The target is a histidine-containing phosphotransfer protein from Myrtoideae.

Target sequence: MMDLINSFLRDGDNSMRDLADLLNARNVDFTKVTTAAHLIKGGGNSLGGCRVVAAARALINASFDQDKLRCETSHEWVVNEYYHFRDILRTLYQMERAVINNESRRRG

Starting antibody Fv, with heavy (HC) and light (LC) chains each numbered sequentially: VH: DVQLQESGPSLVKPSQTLSLTCSVTGDSIRFPILSWIRKFPGNRLEYMGYVNPEDYPYYNPSLKSRISITRDTSKNQYYLDLNSVTTEDTATYYCANFGGRYWGQGTLVTVSA VL: DIVLTQSPATLSVTPGNSVSLSCRASQSVGNNLHWYQQKSHESPRLLIKAASTRMSGIPSRFSGSGSGTDFTLSINSVETEDFGMYFCQQNLGSPSTFGGGTKLEIK

The predicted pose of the binder on its target:
Amino acid sequence: MMDLINSFLRDGDNSMRDLADLLNARNVDFTKVTTAAHLIKGGGNSLGGCRVVAAARALINASFDQDKLRCETSHEWVVNEYYHFRDILRTLYQMERAVINNESRRRG
Amino acid sequence: DVQLQESGPSLVKPSQTLSLTCSVTGDSIRFPILSWIRKFPGNRLEYMGYVNPEDYPYYNPSLKSRISITRDTSKNQYYLDLNSVTTEDTATYYCANFGGRYWGQGTLVTVSA
Amino acid sequence: DIVLTQSPATLSVTPGNSVSLSCRASQSVGNNLHWYQQKSHESPRLLIKAASTRMSGIPSRFSGSGSGTDFTLSINSVETEDFGMYFCQQNLGSPSTFGGGTKLEIK
């Protein structure tokens, strides 16, 4: 669980930067937009992030249609939901660390 | 092209509900998220909130007990209800897409006895 | 809430001179910082999104820079139509928030 959270947060943070750059380009590489959005969707599904999954799906659909405006508006939605979910995951990570540390002290 | 227009009353009495409609025209574009923003006298902007395409609300906590944002996608309309208004709710109310590229012209709502 | 502090509150400038407007966030917003212009009796107009991306139709004399907590809007060679209010917005944290604004006025 903690390894999955860490991997998702690293990949997600990188994807947020990548998406911003991709959508600012003169000619949008929609294949790379789709790839970045699928990474977010997949991690969101694995971790129960229903709202970030919904936003990522909207971006994937907009990218499949090569609709730059919908990609921009869906990207803004993805960013919002990703960072909200990230705060939740960071809280869960800290709670898991606290439980592990407490169990080690009790056994010791 | 895309146009947003706010409509509703310009005068509301204290304790009543302020109800506004945002109509989106220009059929080539549907916004997944449309937001409500207001500007108080003195040039202070406040982001009020929105609902996502699954009707999950994102409201400013300062308004959470009083605000309701809904939509009718078949009419391409978005609605703002603000309950129990006071004179402090006097402001120009705007709808805008989530990214802020498209804004309505704004409608001034005065709350006065 | 993430507080955006804009400075100066008022900036007086002679047309032709260059200016810089500051926006500081109380915590990092990455590059999720947007700049708007609002003239009297008009709706806000998005100038710069994502800290540095100038919107289509915005003159090249406008540019944005910064990341994290410190952001700058630069106007090289201010023109008479540039006078008005300038707001920054972060749309990363919930709720989204705006700065208090900088009034750009003729000196």

All structures and changes in binding described here are computed predictions, not measurements.

What does HC P53F + HC Y56D do? In the starting design's CDR-H2, HC Pro53 rests against target Trp77, and HC Tyr56 against target Arg51.

Prediction: The effect is negative, and the variant cannot be placed reliably on the target. Losing either packing contact could matter, but the two mutations cannot be judged separately.

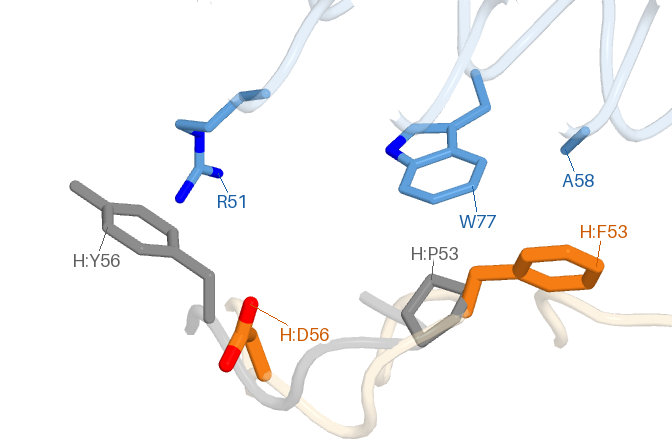
HC P53F + HC Y56D near target Arg51, Ala58 and Trp77, with old side chains gray, new ones orange and target residues blue. The close-ups each come from a single predicted structure, whose polar contacts are dashed; some don't hold up in repeat predictions, and the text doesn't count them.

What about HC P53T alone, replacing the proline that lies against target Trp77?

Prediction: This effect is also negative, again without a trustworthy binding geometry. Proline restricts the backbone, so it may hold the loop in a shape that suits the target's tryptophan. The starting sequence remains the working design.

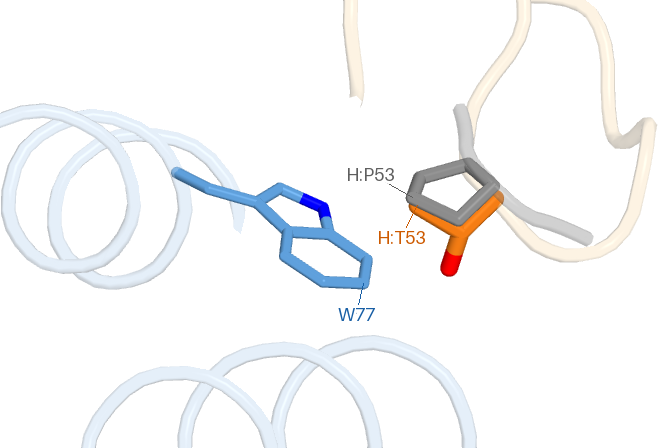
HC P53T beside target Trp77.

How does HC N52D + LC N32R fare? HC Asn52 contacts target Trp77, while LC Asn32, in CDR-L1, only grazes target Val79.

Prediction: The pair has a positive effect, and both mutations enter the working design. HC Asp52 forms a salt bridge with target Arg51, although it sits near the like charge of target Glu81, which loses its hydrogen bond to HC Tyr58. LC Arg32 lies against target Val79 and Tyr83, and HC Tyr102 picks up target Leu69. The new charge pair, the arginine's longer reach or both could be responsible.

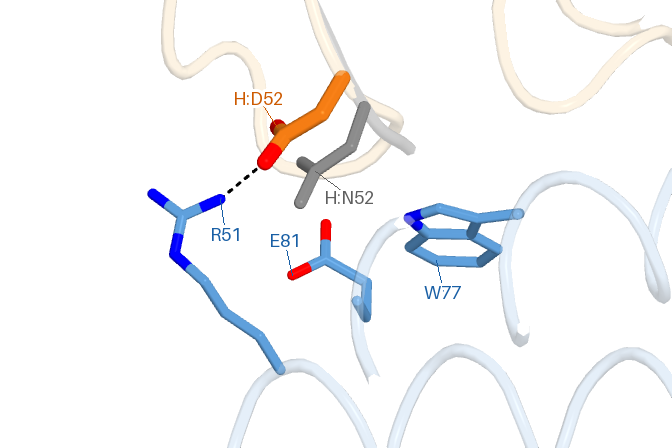
HC N52D among target Arg51, Trp77 and Glu81.

What happens with HC F31M, in CDR-H1, where the phenylalanine ring meets target Thr73?

Prediction: The effect is neutral, so HC Phe31 stays. Methionine makes no lasting contact, while HC Phe98 gains one with target Trp77. The lost contact may be minor, or the new one may offset it.

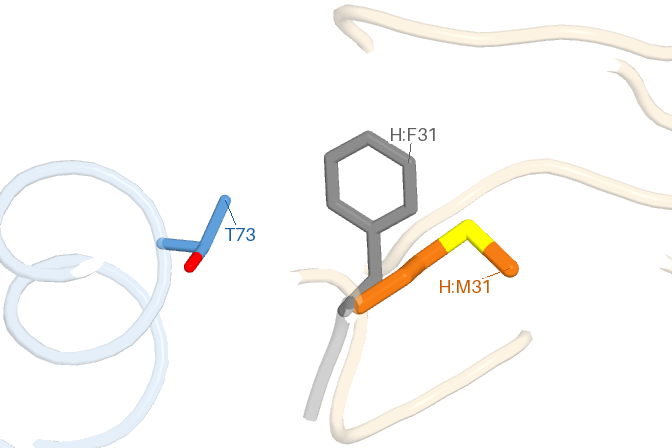
HC F31M next to target Thr73.

Does HC I29W change anything? In the working design, this CDR-H1 isoleucine leans on target Arg70.

Prediction: The larger side chain has a neutral effect and is not kept. Tryptophan touches target Asp67 and Arg70, and HC Arg30 also reaches that aspartate. Extra contact alone evidently need not improve predicted binding.

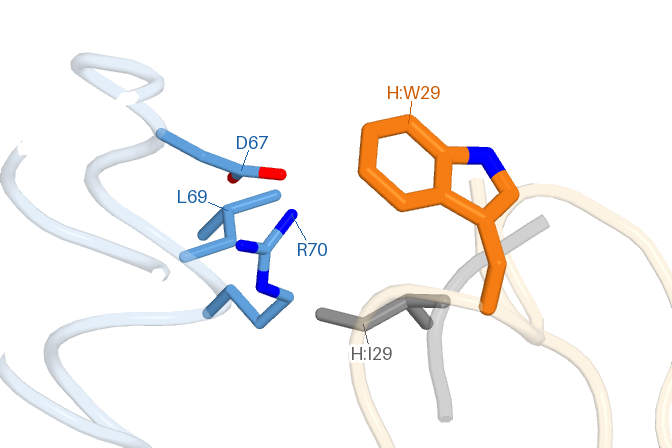
HC I29W with target Asp67, Leu69 and Arg70.

What comes of HC F98I? The original ring, in CDR-H3, sits against target Glu76 and Asn80.

Prediction: The effect is neutral, and the working design is unchanged. Isoleucine touches the same two residues, suggesting that hydrophobic bulk serves here even without an aromatic ring.

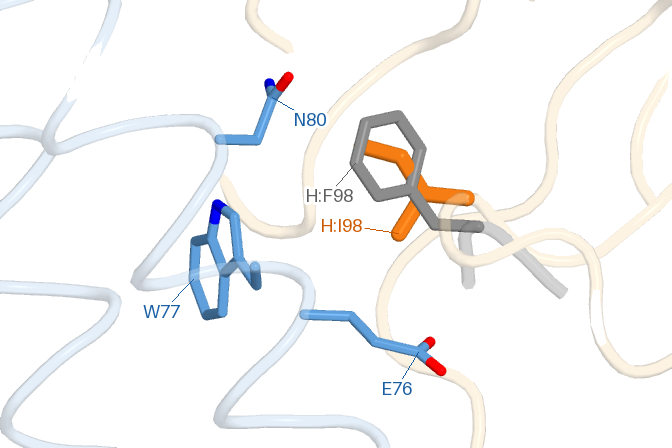
HC F98I near target Glu76, Trp77 and Asn80.

And HC I29V, which shortens the isoleucine touching target Arg70?

Prediction: Its effect is neutral too, and HC Ile29 stays. Valine contacts target Leu69 instead. With both smaller and larger hydrophobic residues tolerated, this position seems not to require an exact fit.

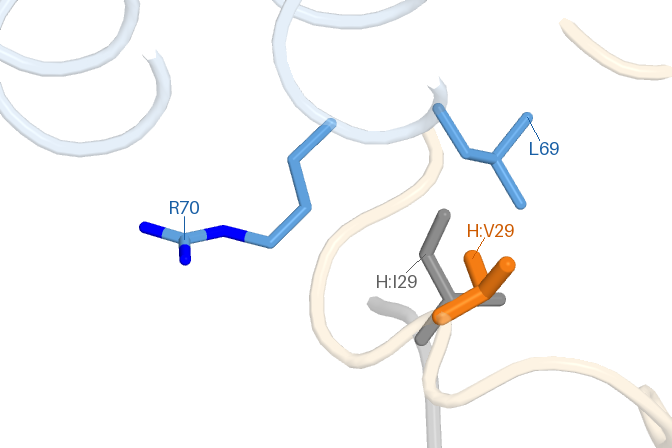
HC I29V beside target Leu69 and Arg70.

What does LC R32Y do, putting an aromatic ring where arginine lies against target Val79 and Tyr83?

Prediction: The effect is strongly negative, so the arginine stays. No dependable model of the complex emerges to explain why. Perhaps a rigid, uncharged ring cannot stand in for a long, flexible cation.

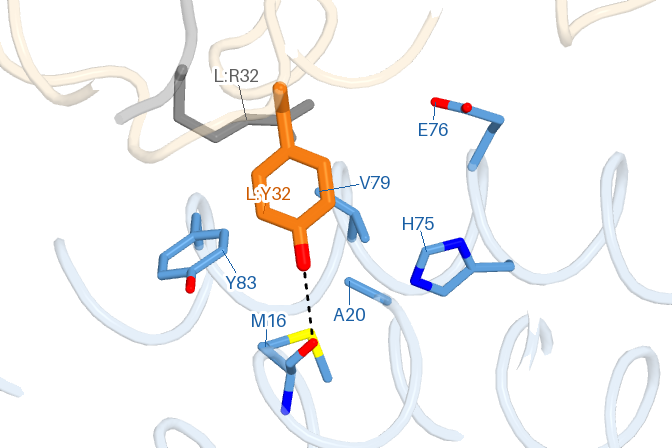
LC R32Y with target Met16, Ala20, His75, Glu76, Val79 and Tyr83.

How about LC R32K + LC K49P? LC Arg32 contacts target Val79 and Tyr83, and the framework residue LC Lys49 forms a salt bridge with target Glu76.

Prediction: A large negative effect follows, with no reliable binding geometry, and neither mutation is kept. Proline cannot form that salt bridge and may distort the framework, so this variant does not tell us whether lysine alone could replace LC Arg32.

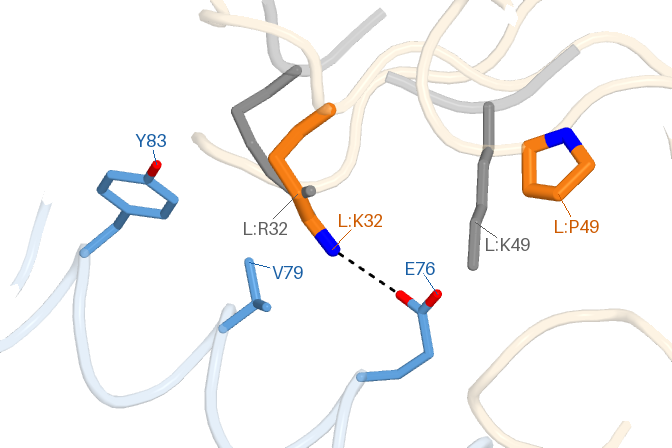
LC R32K + LC K49P near target Glu76, Val79 and Tyr83.

What follows from LC H34F? This CDR-L1 histidine has no consistent contact with the target.

Prediction: The effect is positive, and LC Phe34 joins the working design. It makes no consistent contact either, so direct contacts do not explain the gain. Better packing beneath the binding loops is one possibility.

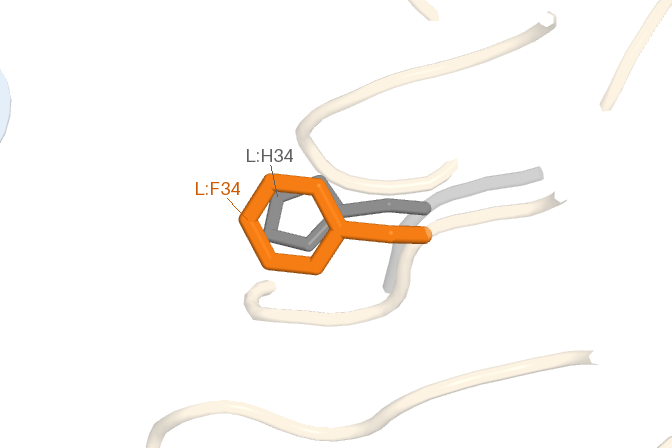
LC H34F, with no target residue close enough to be drawn.

What does HC G99M do in CDR-H3, where the glycine's backbone hydrogen-bonds to target Glu76?

Prediction: The mutation has a negative effect and is left out. Methionine lies against target Glu72 and Glu76, HC Tyr50 gains hydrogen bonds to target Arg51 and Glu81, and HC Asp52 meets target Trp77. However, HC Arg30 and HC Phe31 let go of target Thr73, and HC Asn97 loses its hydrogen bond to target Glu76. Making room for the side chain may cost more than it returns.

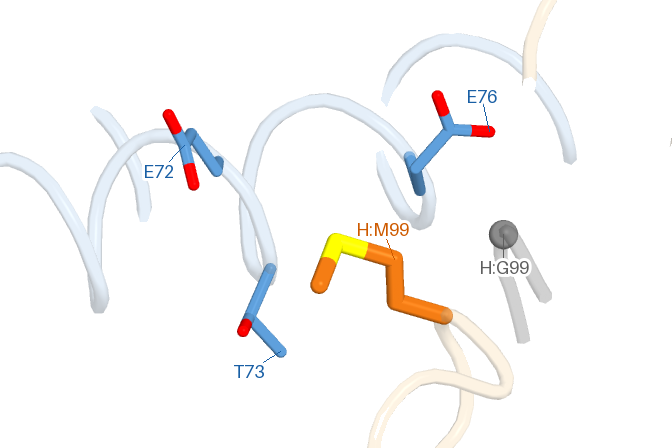
HC G99M with target Glu72, Thr73 and Glu76.

How does LC N91R fare? The asparagine, in CDR-L3, makes no lasting target contact.

Prediction: Here the effect is positive, and the mutation is carried forward. LC Arg91 forms a salt bridge with target Glu76, probably because it has the length and charge that asparagine lacks. Heavy-chain contacts shift as well: HC Arg30 reaches target Asp67, and HC Asp52 and HC Phe98 settle against target Trp77. Meanwhile, HC Arg30 and HC Phe31 release target Thr73, and HC Asn97 gives up its bond to target Glu76.

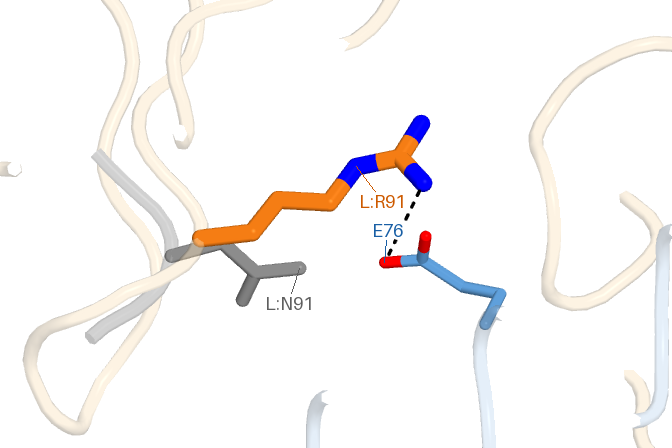
LC N91R beside target Glu76.

What about LC S94T, adding a methyl group to a CDR-L3 serine that just brushes target His84?

Prediction: The effect is neutral, and the serine stays. Threonine finds no regular partner, so this position probably contributes little with either residue.

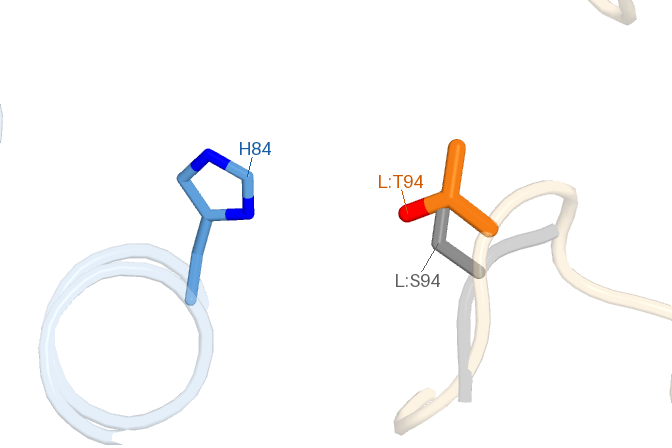
LC S94T near target His84.

What happens with LC F34T + LC L92V? LC Phe34 now grazes target Glu76, and LC Leu92 rests on target Tyr83.

Prediction: Together they have a negative effect, and both are dropped. Neither new residue holds a target contact. HC Asp52 and HC Phe98 leave target Trp77, HC Arg30 trades target Asp67 for Thr73, HC Phe31 rejoins that threonine, and HC Val2 touches target Leu69. Smaller side chains may leave the light chain underpacked, though either mutation could be the cause.

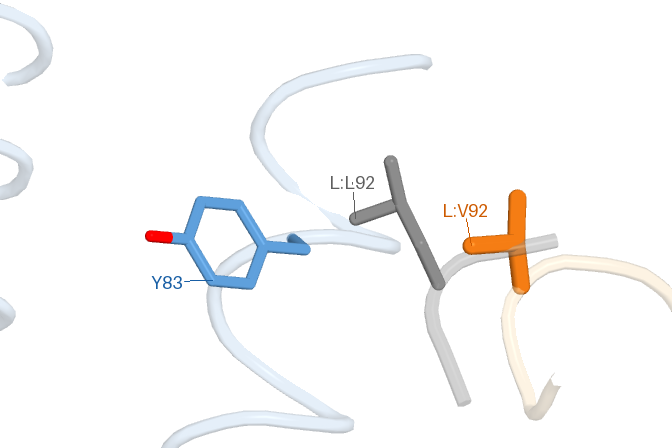
LC L92V next to target Tyr83.

What does LC R32V do? By now, the arginine forms a salt bridge with target Glu76 as well as touching target Val79 and Tyr83.

Prediction: The effect is strongly negative, and the variant is set aside. Its placement on the target is uncertain, but a short, uncharged valine presumably cannot span those partners.

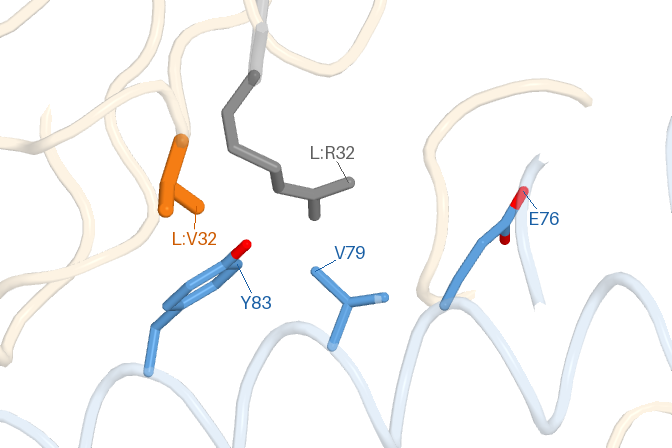
LC R32V with target Glu76, Val79 and Tyr83.

And LC R32Q, which offers a polar amide in place of the arginine contacting target Glu76, Val79 and Tyr83?

Prediction: Glutamine also has a large negative effect and is not kept. It retains only target Tyr83, and LC Arg91 loses its own salt bridge to target Glu76. Renewed heavy-chain contacts with target Thr73 and Glu76 do not compensate. Both reach and charge appear to matter, and one arginine may help position the other.

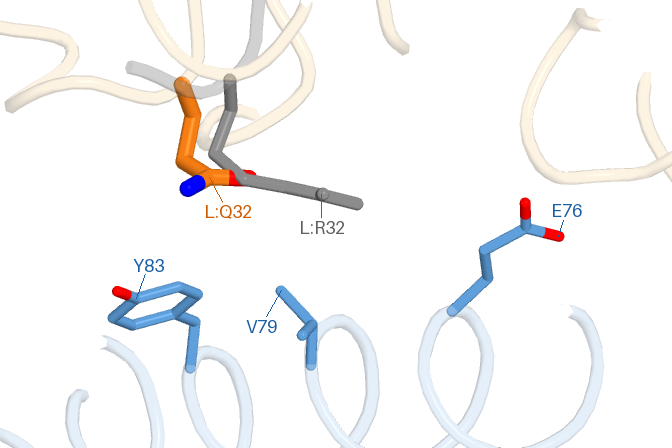
LC R32Q with target Glu76, Val79 and Tyr83.

What does HC G99M do in the current working design, where the glycine only skims target Glu76?

Prediction: This time the effect is positive, and HC Met99 is adopted. It again lies against target Glu72 and Glu76, now without costing contacts elsewhere. The only sequence difference from the earlier attempt is LC N91R. The contacts that methionine previously displaced are already gone, so its packing probably becomes a net gain.

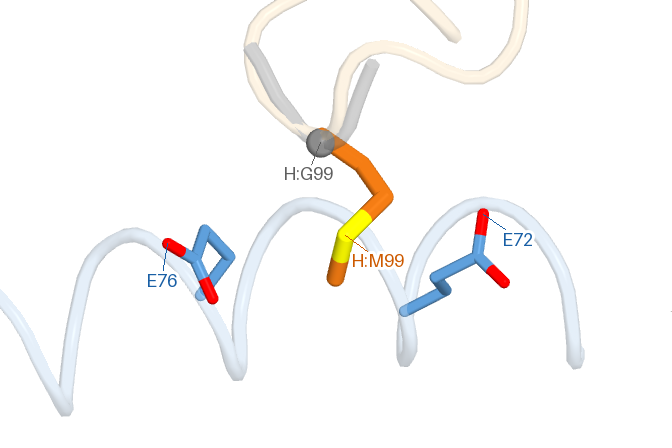
HC G99M beside target Glu72 and Glu76.

What comes of LC R91Y, replacing an arginine paired with target Glu76?

Prediction: The effect is strongly negative, so LC Arg91 stays. Tyrosine makes no sustained contact, LC Arg32 loses its salt bridge to target Glu76, and HC Met99 leaves target Glu72. CDR-H1 returns to target Thr73, with HC Ile29 replacing HC Arg30 on target Arg70. The positive charge at LC position 91 seems to organize contacts across both chains.

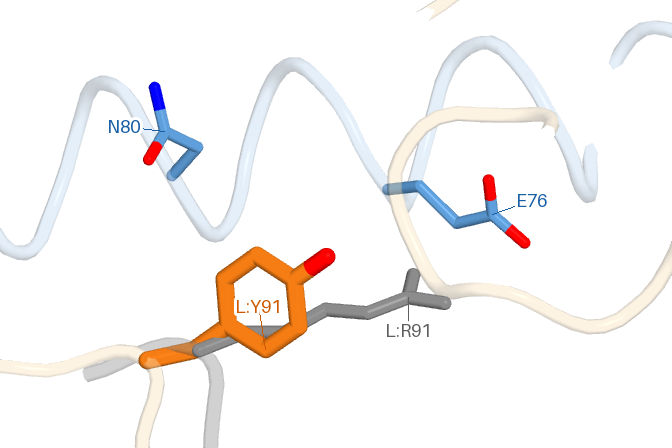
LC R91Y near target Glu76 and Asn80.

The best design overall carries HC N52D + HC G99M + LC N32R + LC H34F + LC N91R. Relative to the start, the predicted effect is strongly positive, and the interface is modelled with confidence.

Final sequence: VH: DVQLQESGPSLVKPSQTLSLTCSVTGDSIRFPILSWIRKFPGNRLEYMGYVDPEDYPYYNPSLKSRISITRDTSKNQYYLDLNSVTTEDTATYYCANFMGRYWGQGTLVTVSA VL: DIVLTQSPATLSVTPGNSVSLSCRASQSVGNRLFWYQQKSHESPRLLIKAASTRMSGIPSRFSGSGSGTDFTLSINSVETEDFGMYFCQQRLGSPSTFGGGTKLEIK

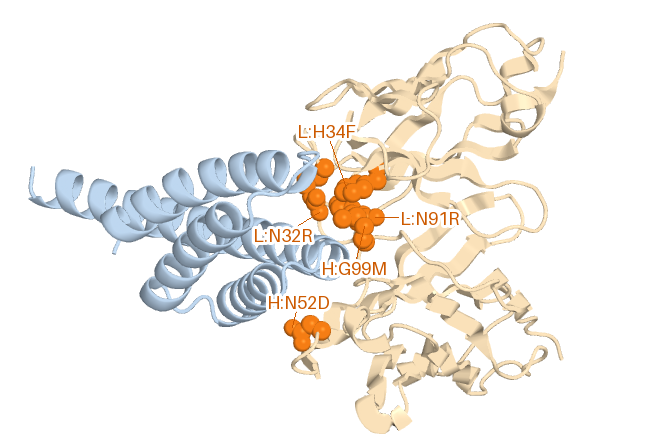
The final complex, with the target pale blue, the binder pale orange and side chains that differ from the start as orange spheres.

So what does this target want? Above all, the predictions favor long, positively charged side chains around target Glu76. LC Arg32 and LC Arg91 both pair with it, and LC Arg32 also covers target Val79 and Tyr83 and hydrogen-bonds to target Asn80. Further salt bridges, not probed by mutation, join HC Arg101 to target Glu72 and HC Arg30 to target Asp67.

Around those charges, the predictions favor close packing on the target's helices. HC Ile33, Asp52, Pro53 and Phe98 gather around target Trp77, HC Tyr56 meets target Arg51, and LC Leu92 meets target Tyr83. HC Met99 helps only with LC Arg91 present, and LC Phe34 seems to help indirectly. HC positions 29, 31 and 98 tolerate the hydrophobic swaps tried.

The changes to avoid, according to the predictions, are uncharged replacements for LC Arg32 or LC Arg91 and the loss of HC Pro53. Removing LC Lys49 or HC Tyr56, or shrinking LC Phe34 or LC Leu92, also looks risky, though that evidence comes only from paired mutations.